The target is a nucleotidyltransferase family protein from Bacillales.

Target sequence: MRIHHEEDLLRVVKEDGWMMNILAAVRDLHLPDSWVCAGFVRSKVWDVQHGYTERTPLGDVDVIYYDPGDIREEVEKSWEAQLRSVDPSVPWSVKNQARMHAVNGLAPYSSSTDGMSKFPETATALGLAMDEHGGLRLAAPHGVSDTLNMIVRPSPHFMANPQLHPIYEARVAKKNWRAVWTQLQVLSVLEN

Starting binder sequence: MTEEEEKKVKKEMRKEIKKVMKEAKGLSDEEAKELFKKEFKAFVKYGKKKGVNPDKVLYELFLF

A model of the two together, with the target as the first chain:
């Protein structure tokens, strides 16, 4: 295990040119409260903890932002198109967290970090952003410990809402992350 | 299927999950789990029948 705390995480990301290019592309959009999150961060940590020297493929690169002043879905698609013109090889996904309550039926989020805190797993609730000087910021509403220790468990939001338990169980079963990252401990709702 | 047909099927699938979530609010933890277990099987089956990936719909509902 090569990442022991948050500083190690930031160091390995800074050394990864592909991740740095993605973070810079998103920074240059100047979106309010924007982060590259979820599998982007989670998979890098798990790759490093398994000693992999090549990045495992990502199905998407998740960009979130928070703009309650313009919640049109076509605006998200416009940002995706701009990112695609910068790097068409990246599977960009852009979602304004200020409109997601209309999609998911929850109370309105107050920030991108608030939306992130309600992702299905604690290990998925991580985001990175780059400042104008190339410095990195980490959003970790549930800390980094579960991700660094390769524990997959429901987020507090999912755990507190029993109707979401089967969604967590179905998601982790379908993702089958242990096929790629054999050291993961995937907890069922009952084991958590 | 056309893009319009896909959007309609996805909208129906999202509406069904939201309806089940609302119904579950009045149930015990065990009852809610059983309701979602049954409804999820139907949800996945319907998505596959219509050619819509159920995981993509869940992604849009719960991750972003």
């Amino acid at each position: 295990m090569r990442i022991h705390h948050e500083e190690d995480l930031l160091r390995v990301v800074k050394e990864d040119g592909w991740m740095m290019n993605i973070l810079a592309a998103v920074r240059d959009l100047h979106l309010p409260d924007s982060w590259v999150c979820a599998g982007f961060v989670r998979s890098k940590v798990w790759d490093v903890q398994h000693g992999y020297t090549e990045r495992t493929p990502l199905g998407d690169v998740d960009v979130i932002y928070y703009d309650p002043g313009d919640i049109r879905e076509e605006v998200e698609k416009s940002w995706e198109a701009q990112l695609r013109s910068v790097d068409p090889s990246v599977p960009w996904s852009v979602k304004n967290q200020a409109r997601m309550h209309a999609v998911n039926g929850l109370a309105p989020y107050s920030s991108s970090t608030d939306g992130m805190s309600k992702f299905p797993e604690t290990a998925t609730a991580l985001g990175l952003a780059m400042d104008e000087h190339g410095g990195l910021r980490l959003a970790a509403p549930h800390g980094v410990s579960d991700t660094l220790n390769m524990i997959v468990r429901p987020s507090p939001h999912f755990m507190a809402n029993p109707q979401l338990h089967p969604i967590y169980e179905a998601r982790v079963a379908k993702k089958n992350w242990r096929a790629v990252w054999t050291q993961l401990q995937v907890l069922s709702v009952l084991e958590n | 299927m056309t893009e319009e047909e896909e959007k309609k099927v996805k909208k129906e699938m999202r509406k069904e999950i939201k309806k089940v979530m609302k119904e579950a609010k009045g149930l015990s933890d065990e009852e809610a789990k059983e309701l979602f277990k049954k409804e999820f099987k139907a949800f996945v089956k319907y998505g596959k029948k219509k050619g819509v990936n159920p995981d993509k719909v869940l992604y849009e509902l719960f991750l972003f």

Every structure and effect on binding described here is a computed estimate, and none has been measured.

What does Lys33→Phe do in the binder's second helix? The starting design has no reliable pose, so the lysine has no known partners. The mutation is predicted to boost binding greatly and is kept. The new ring lies against target His165, Pro166 and Glu169, probably offering a broad, flat surface that a flexible, charged lysine cannot.

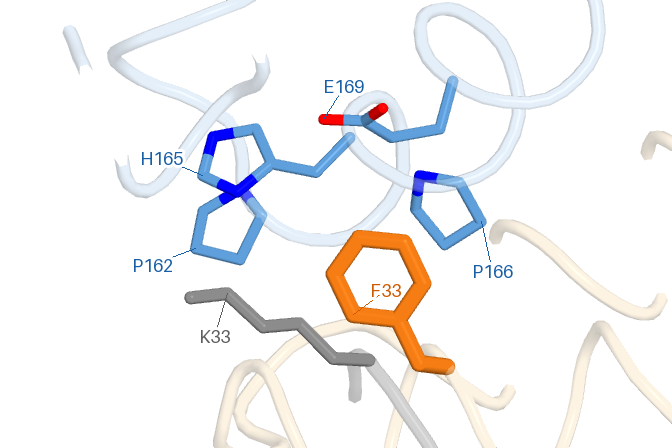
Lys33→Phe beside target His165, Pro166 and Glu169, with the old side chain gray, the new one orange and target residues blue. The close-ups each come from a single predicted structure, whose polar contacts are dashed; the text goes by what most predictions agree on, which may be fewer bonds.

How does Leu63→Gly fare in the binder's tail, where the leucine rests on target Phe119? This design is expected to be a much weaker binder, and it has no dependable pose. Glycine removes the side chain and frees the backbone, which may unsettle the tail.

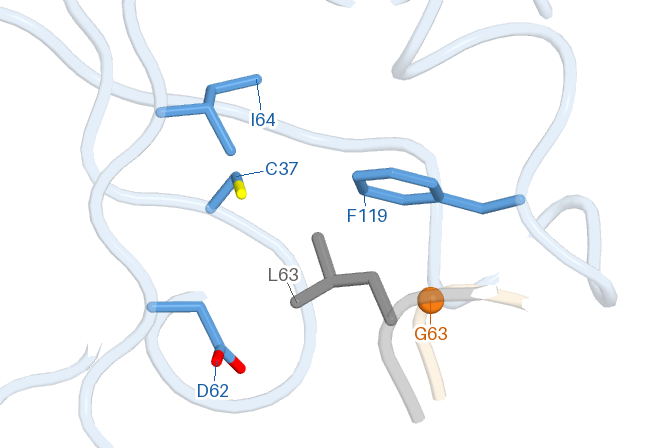
Leu63→Gly, laid onto the earlier pose, near target Asp62, Ile64 and Phe119.

What about Lys7→Ala, at a first-helix residue that only grazes target Glu73? The change is computed to be strongly unfavorable, leaving the pose uncertain. A lost charge attraction could contribute, but so faint a contact does not explain so large an effect.

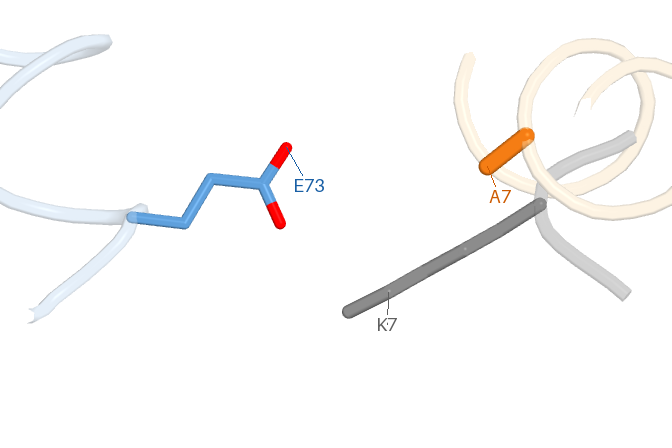
Lys7→Ala near target Glu73.

What follows from Phe33→Leu, which replaces the ring lying on target His165, Pro166 and Glu169? Predicted binding falls sharply, and no convincing pose remains. Leucine is also hydrophobic, so the patch seems to need the size or flatness of an aromatic ring.

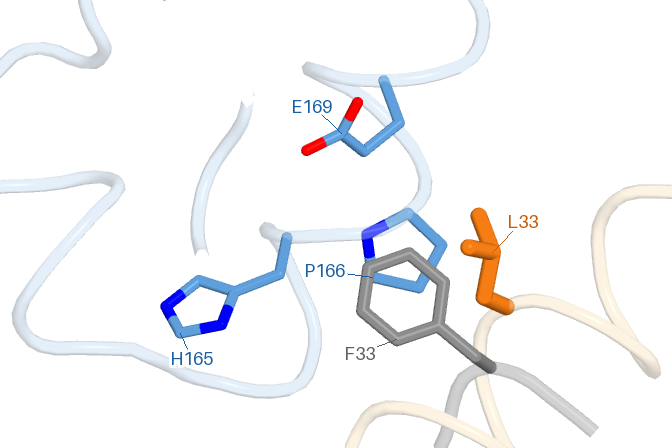
Phe33→Leu beside target His165, Pro166 and Glu169.

How does the tail respond to Leu63→Val/Phe64→Tyr? The leucine touches target Phe119, and the phenylalanine meets target Pro120 and Arg171. Together the mutations are predicted to diminish binding greatly, with no reliable pose. Valine branches close to the backbone and tyrosine adds a hydroxyl, and this design cannot separate their effects.

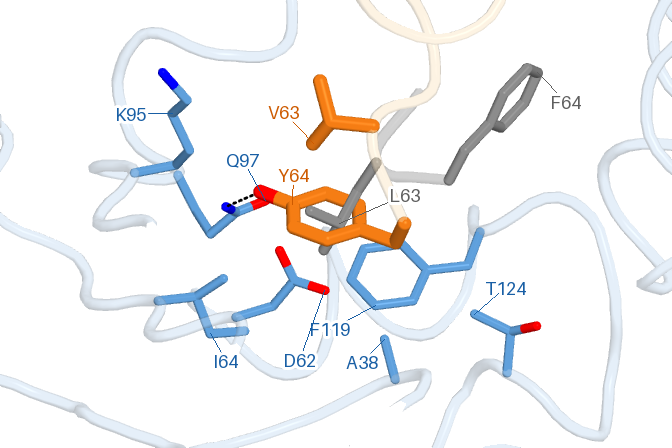
Leu63→Val/Phe64→Tyr near target Asp62, Ile64, Lys95 and Phe119.

What happens when Leu63→Gln puts a polar group in place of the leucine on target Phe119? The result is expected to be a weaker binder. The glutamine hydrogen-bonds to target Gln97 and Tyr109 and packs against Met100 and Phe119. However, binder Met21, Phe40 and Tyr59 lose contact with target Ile167, Pro166 and Asp60, respectively. The new bonds apparently do not repay the packing lost elsewhere.

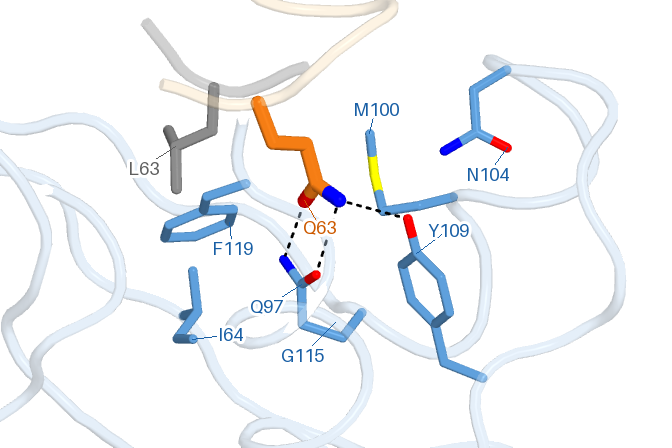
Leu63→Gln among target Gln97, Met100, Tyr109 and Phe119.

Where does Tyr59→Met lead? This third-helix tyrosine leans on target Asp60 and hydrogen-bonds to target Asp62 and Ser93. The mutation is computed to be highly unfavorable, and the binder cannot be placed with confidence. Methionine has neither the ring nor the hydroxyl, and either could matter.

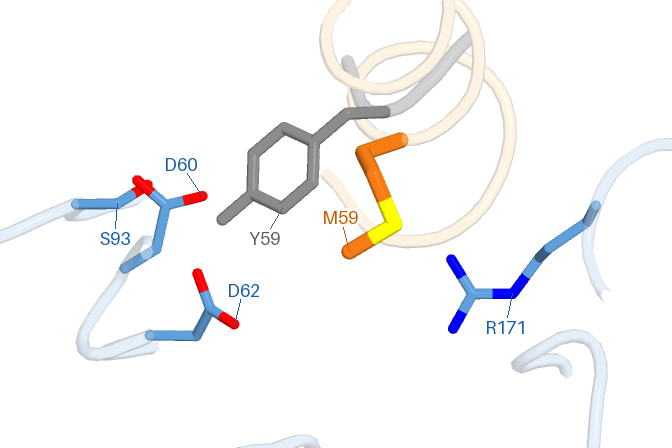
Tyr59→Met near target Asp60, Asp62 and Ser93.

And Tyr59→Pro, at the same contact with target Asp60, Asp62 and Ser93? This too is predicted to diminish binding severely, without a settled pose. Proline gives up the same side-chain chemistry and, lacking a backbone NH, may also distort the helix.

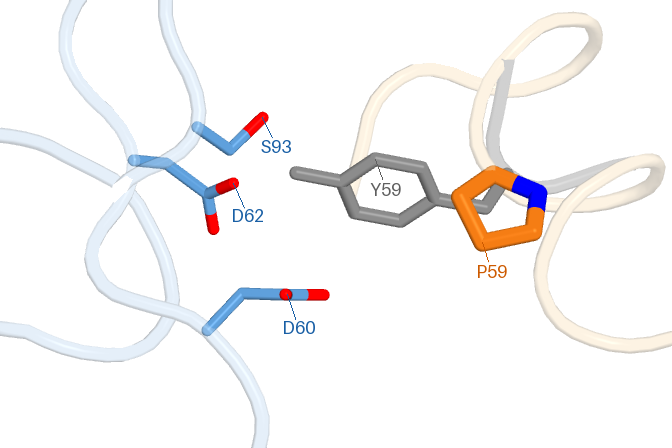
Tyr59→Pro near target Asp60, Asp62 and Ser93.

What does Phe64→Tyr do alone, at the ring touching target Pro120 and Arg171? A weaker binder is expected, again with an uncertain pose. The added hydroxyl may be hard to accommodate. The predicted loss is smaller than when Leu63→Val accompanied it, suggesting that the valine carried a cost too.

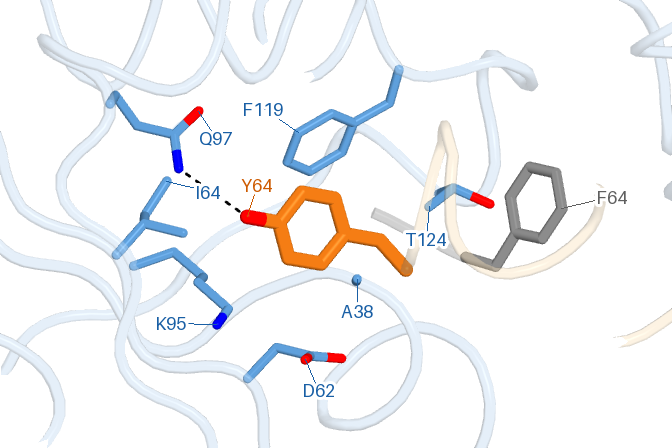
Phe64→Tyr near target Asp62, Ile64, Lys95 and Phe119.

How about Lys25→Arg, in the binder loop that touches target Gln163? Although the charge is preserved, the swap is computed to be very unfavorable and yields no trustworthy pose. The single contact offers no clear explanation.

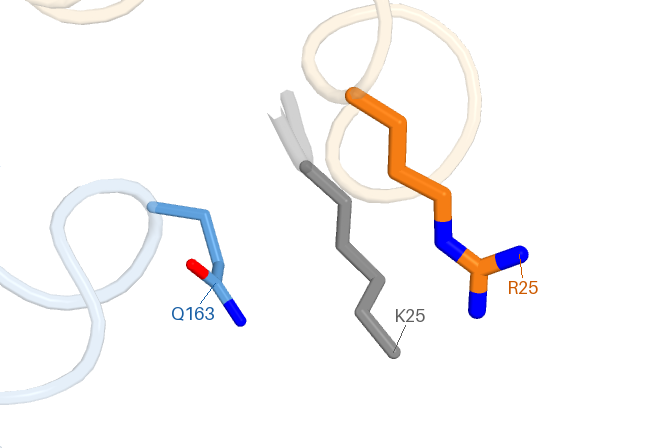
Lys25→Arg beside target Gln163.

What comes of Leu61→Gln/Phe64→Ile? The leucine packs against target Val103 and Asn104, with a backbone hydrogen bond to the latter, while the phenylalanine meets target Pro120 and Arg171. The pair is expected to make a far weaker binder, whose placement is unclear. Added polarity at 61, the missing ring at 64, or both could be responsible.

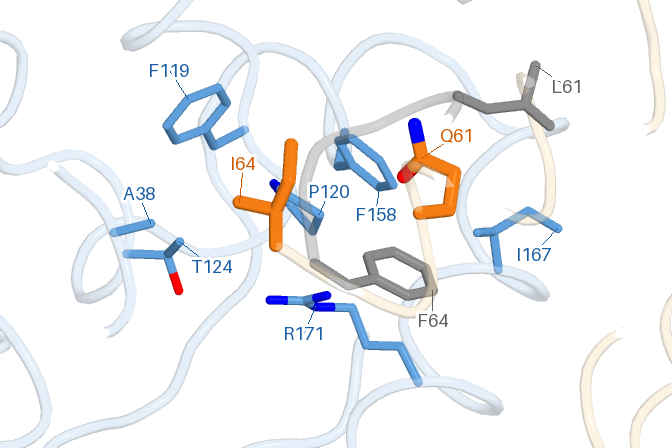
Leu61→Gln/Phe64→Ile near target Phe119, Pro120, Ile167 and Arg171.

What does Leu61→Met make of that leucine's contact with target Val103 and Asn104? It is predicted to boost binding substantially, and joins Phe33 in the best design so far. Methionine keeps both partners and the backbone hydrogen bond. Binder Arg14, Lys18 and Phe64 gain contacts with target Val103, Gly105 and Ile167, respectively, while binder Phe62 leaves target Leu164. An unbranched, flexible, nonpolar side chain may let the surrounding surfaces settle together.

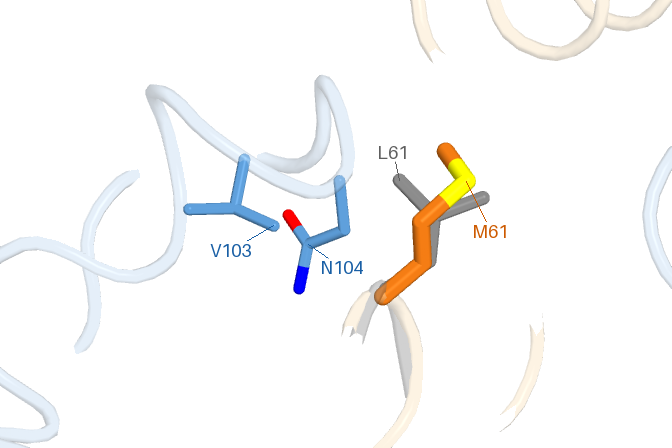
Leu61→Met against target Val103 and Asn104.

What is the effect of Phe64→Val, now that the ring lies on target Ile167 and Arg171? The computed effect is strongly unfavorable. Valine sits instead by target Asp62, Ile64, Lys95 and Phe119. Binder Arg14 and Met21 lose their packing on target Val103 and Ile167, and binder Asp29 loses its hydrogen bond to target His165. Phenylalanine's particular shape seems to help seat the whole binder.

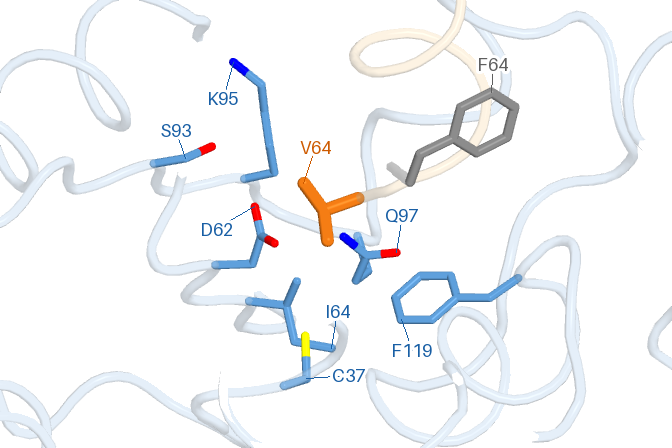
Phe64→Val, with the old binder laid onto the new pose, near target Asp62, Ile64, Lys95 and Phe119.

How does Lys18→Val/Leu63→Ala turn out? The first-helix lysine hydrogen-bonds to the backbone of target Ala102 and touches Asn104 and Gly105, while the leucine rests on target Phe119. This design is expected to be a stronger binder, and both mutations are carried forward. Val18 still packs against target Asn104 and Gly105, and Ala63 meets target Phe119 and Pro120. Binder Met21 gains target Leu164, binder Phe62 gains target Leu106, and binder Tyr59 trades target Asp60 and Asp62 for Lys175, so its bond to Asp62 is evidently dispensable. Compact nonpolar side chains may allow a closer fit, though neither mutation can be credited alone.

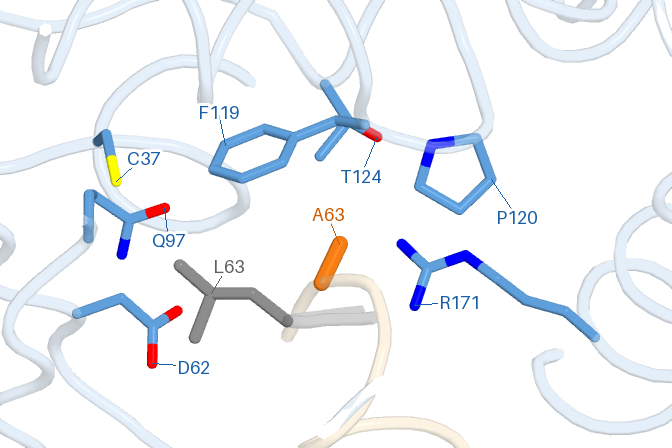
Leu63→Ala near target Phe119, Pro120 and Arg171.

What happens with Phe36→Met, where the second helix covers target Pro166 and Ile167? The mutation is predicted to diminish binding greatly. Methionine keeps both partners and adds target Gln163, but binder Met21, Ala24 and Asp29 lose their links to target Ile167, Gln163 and His165, respectively. The rigid ring probably holds this region in register better than a flexible chain.

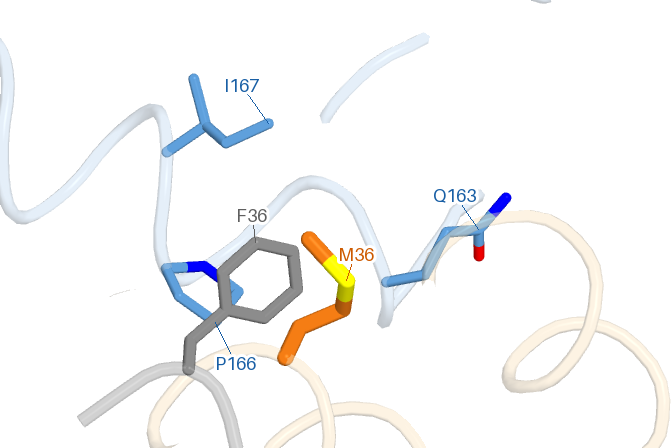
Phe36→Met against target Gln163, Pro166 and Ile167.

What about Ala32→Leu, at a second-helix residue that just brushes target Pro162 and Pro166? A much weaker binder is expected. Leucine does pack against both prolines, but binder Met21 loses target Leu164, binder Asp29 loses its bond to target His165, and binder Tyr59 returns from target Lys175 to Asp62. The extra bulk likely shifts the binder.

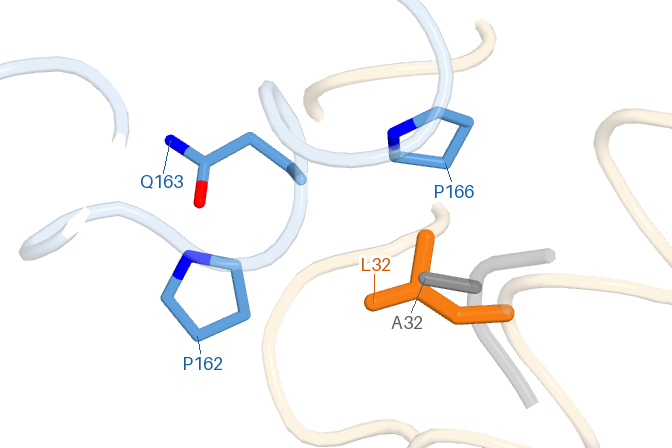
Ala32→Leu beside target Pro162, Gln163 and Pro166.

How does Val18→Phe play out against target Asn104 and Gly105? It is computed to be markedly unfavorable. The ring adds a contact with target Val103, yet binder Met21, Tyr59 and Phe62 lose the contacts they gained with Lys18→Val/Leu63→Ala. A large ring here may prevent that closer fit.

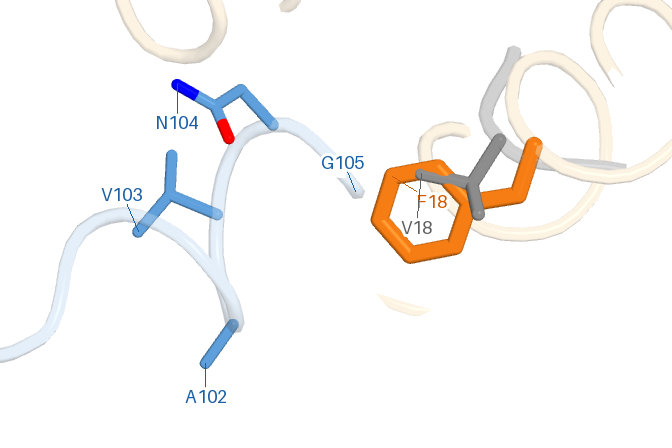
Val18→Phe beside target Val103, Asn104 and Gly105.

What does Phe33→Arg/Phe40→Glu bring? Phe33 covers target His165, Pro166 and Glu169, and Phe40 covers target Pro166, Ile167 and Ala170. The pair is predicted to diminish binding drastically, with no credible pose. Charged side chains probably suit this largely nonpolar helix face poorly, although the share of each is unknown.

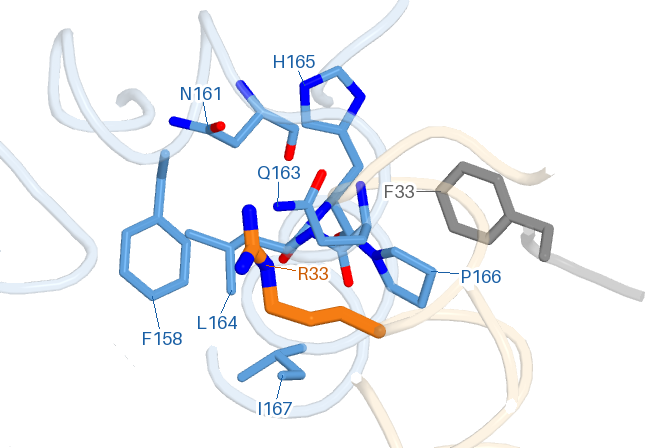
Phe33→Arg, laid onto the earlier pose, near target His165, Pro166 and Ile167.

The best design overall carries Lys18→Val/Lys33→Phe/Leu61→Met/Leu63→Ala. It has a confidently modelled interface and is expected to be a far stronger binder than the starting design.

Final binder sequence: MTEEEEKKVKKEMRKEIVKVMKEAKGLSDEEAFELFKKEFKAFVKYGKKKGVNPDKVLYEMFAF

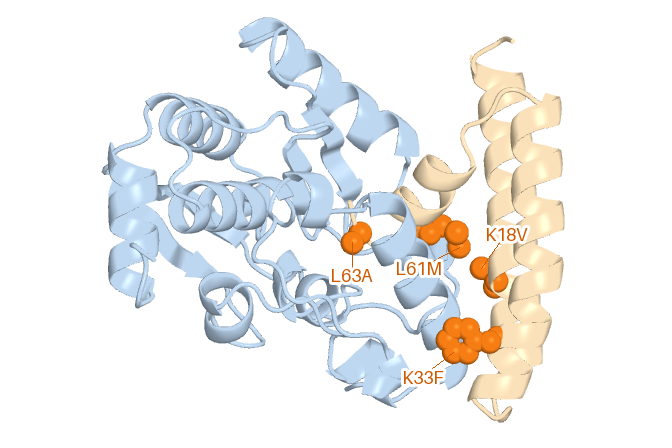
The final complex, with the target pale blue, the binder pale orange and the side chains that differ from the start as orange spheres.

The predictions favor a binder that covers the target helix around Pro166 and Ile167 with phenylalanines at 33, 36 and 40, supported by Met21. Against target Val103, Asn104 and Gly105, they favor a flexible methionine at binder position 61 and a compact residue such as valine at 18. In the binder's tail, Phe62 packs among target Leu106, Pro120, Phe158 and Ile167, and Ala63 meets target Phe119 and Pro120. Binder Phe64, preferred over every replacement tried, ends up against target Ala38, Asp62, Ile64 and Lys95, with backbone bonds to Arg171 and Lys175. Binder Tyr59 on target Lys175, a hydrogen bond from binder Asp29 to target His165 and a salt bridge from binder Asp55 to target Lys174 add to the modelled interface.

The predictions argue against replacing the tested aromatic residues, adding bulk at binder positions 18 or 32, and putting glycine or glutamine at 63. They also favor keeping binder Lys7 and Lys25, for reasons that are unclear. A new contact is computed to be worth little here when it pulls the rest of the interface out of place.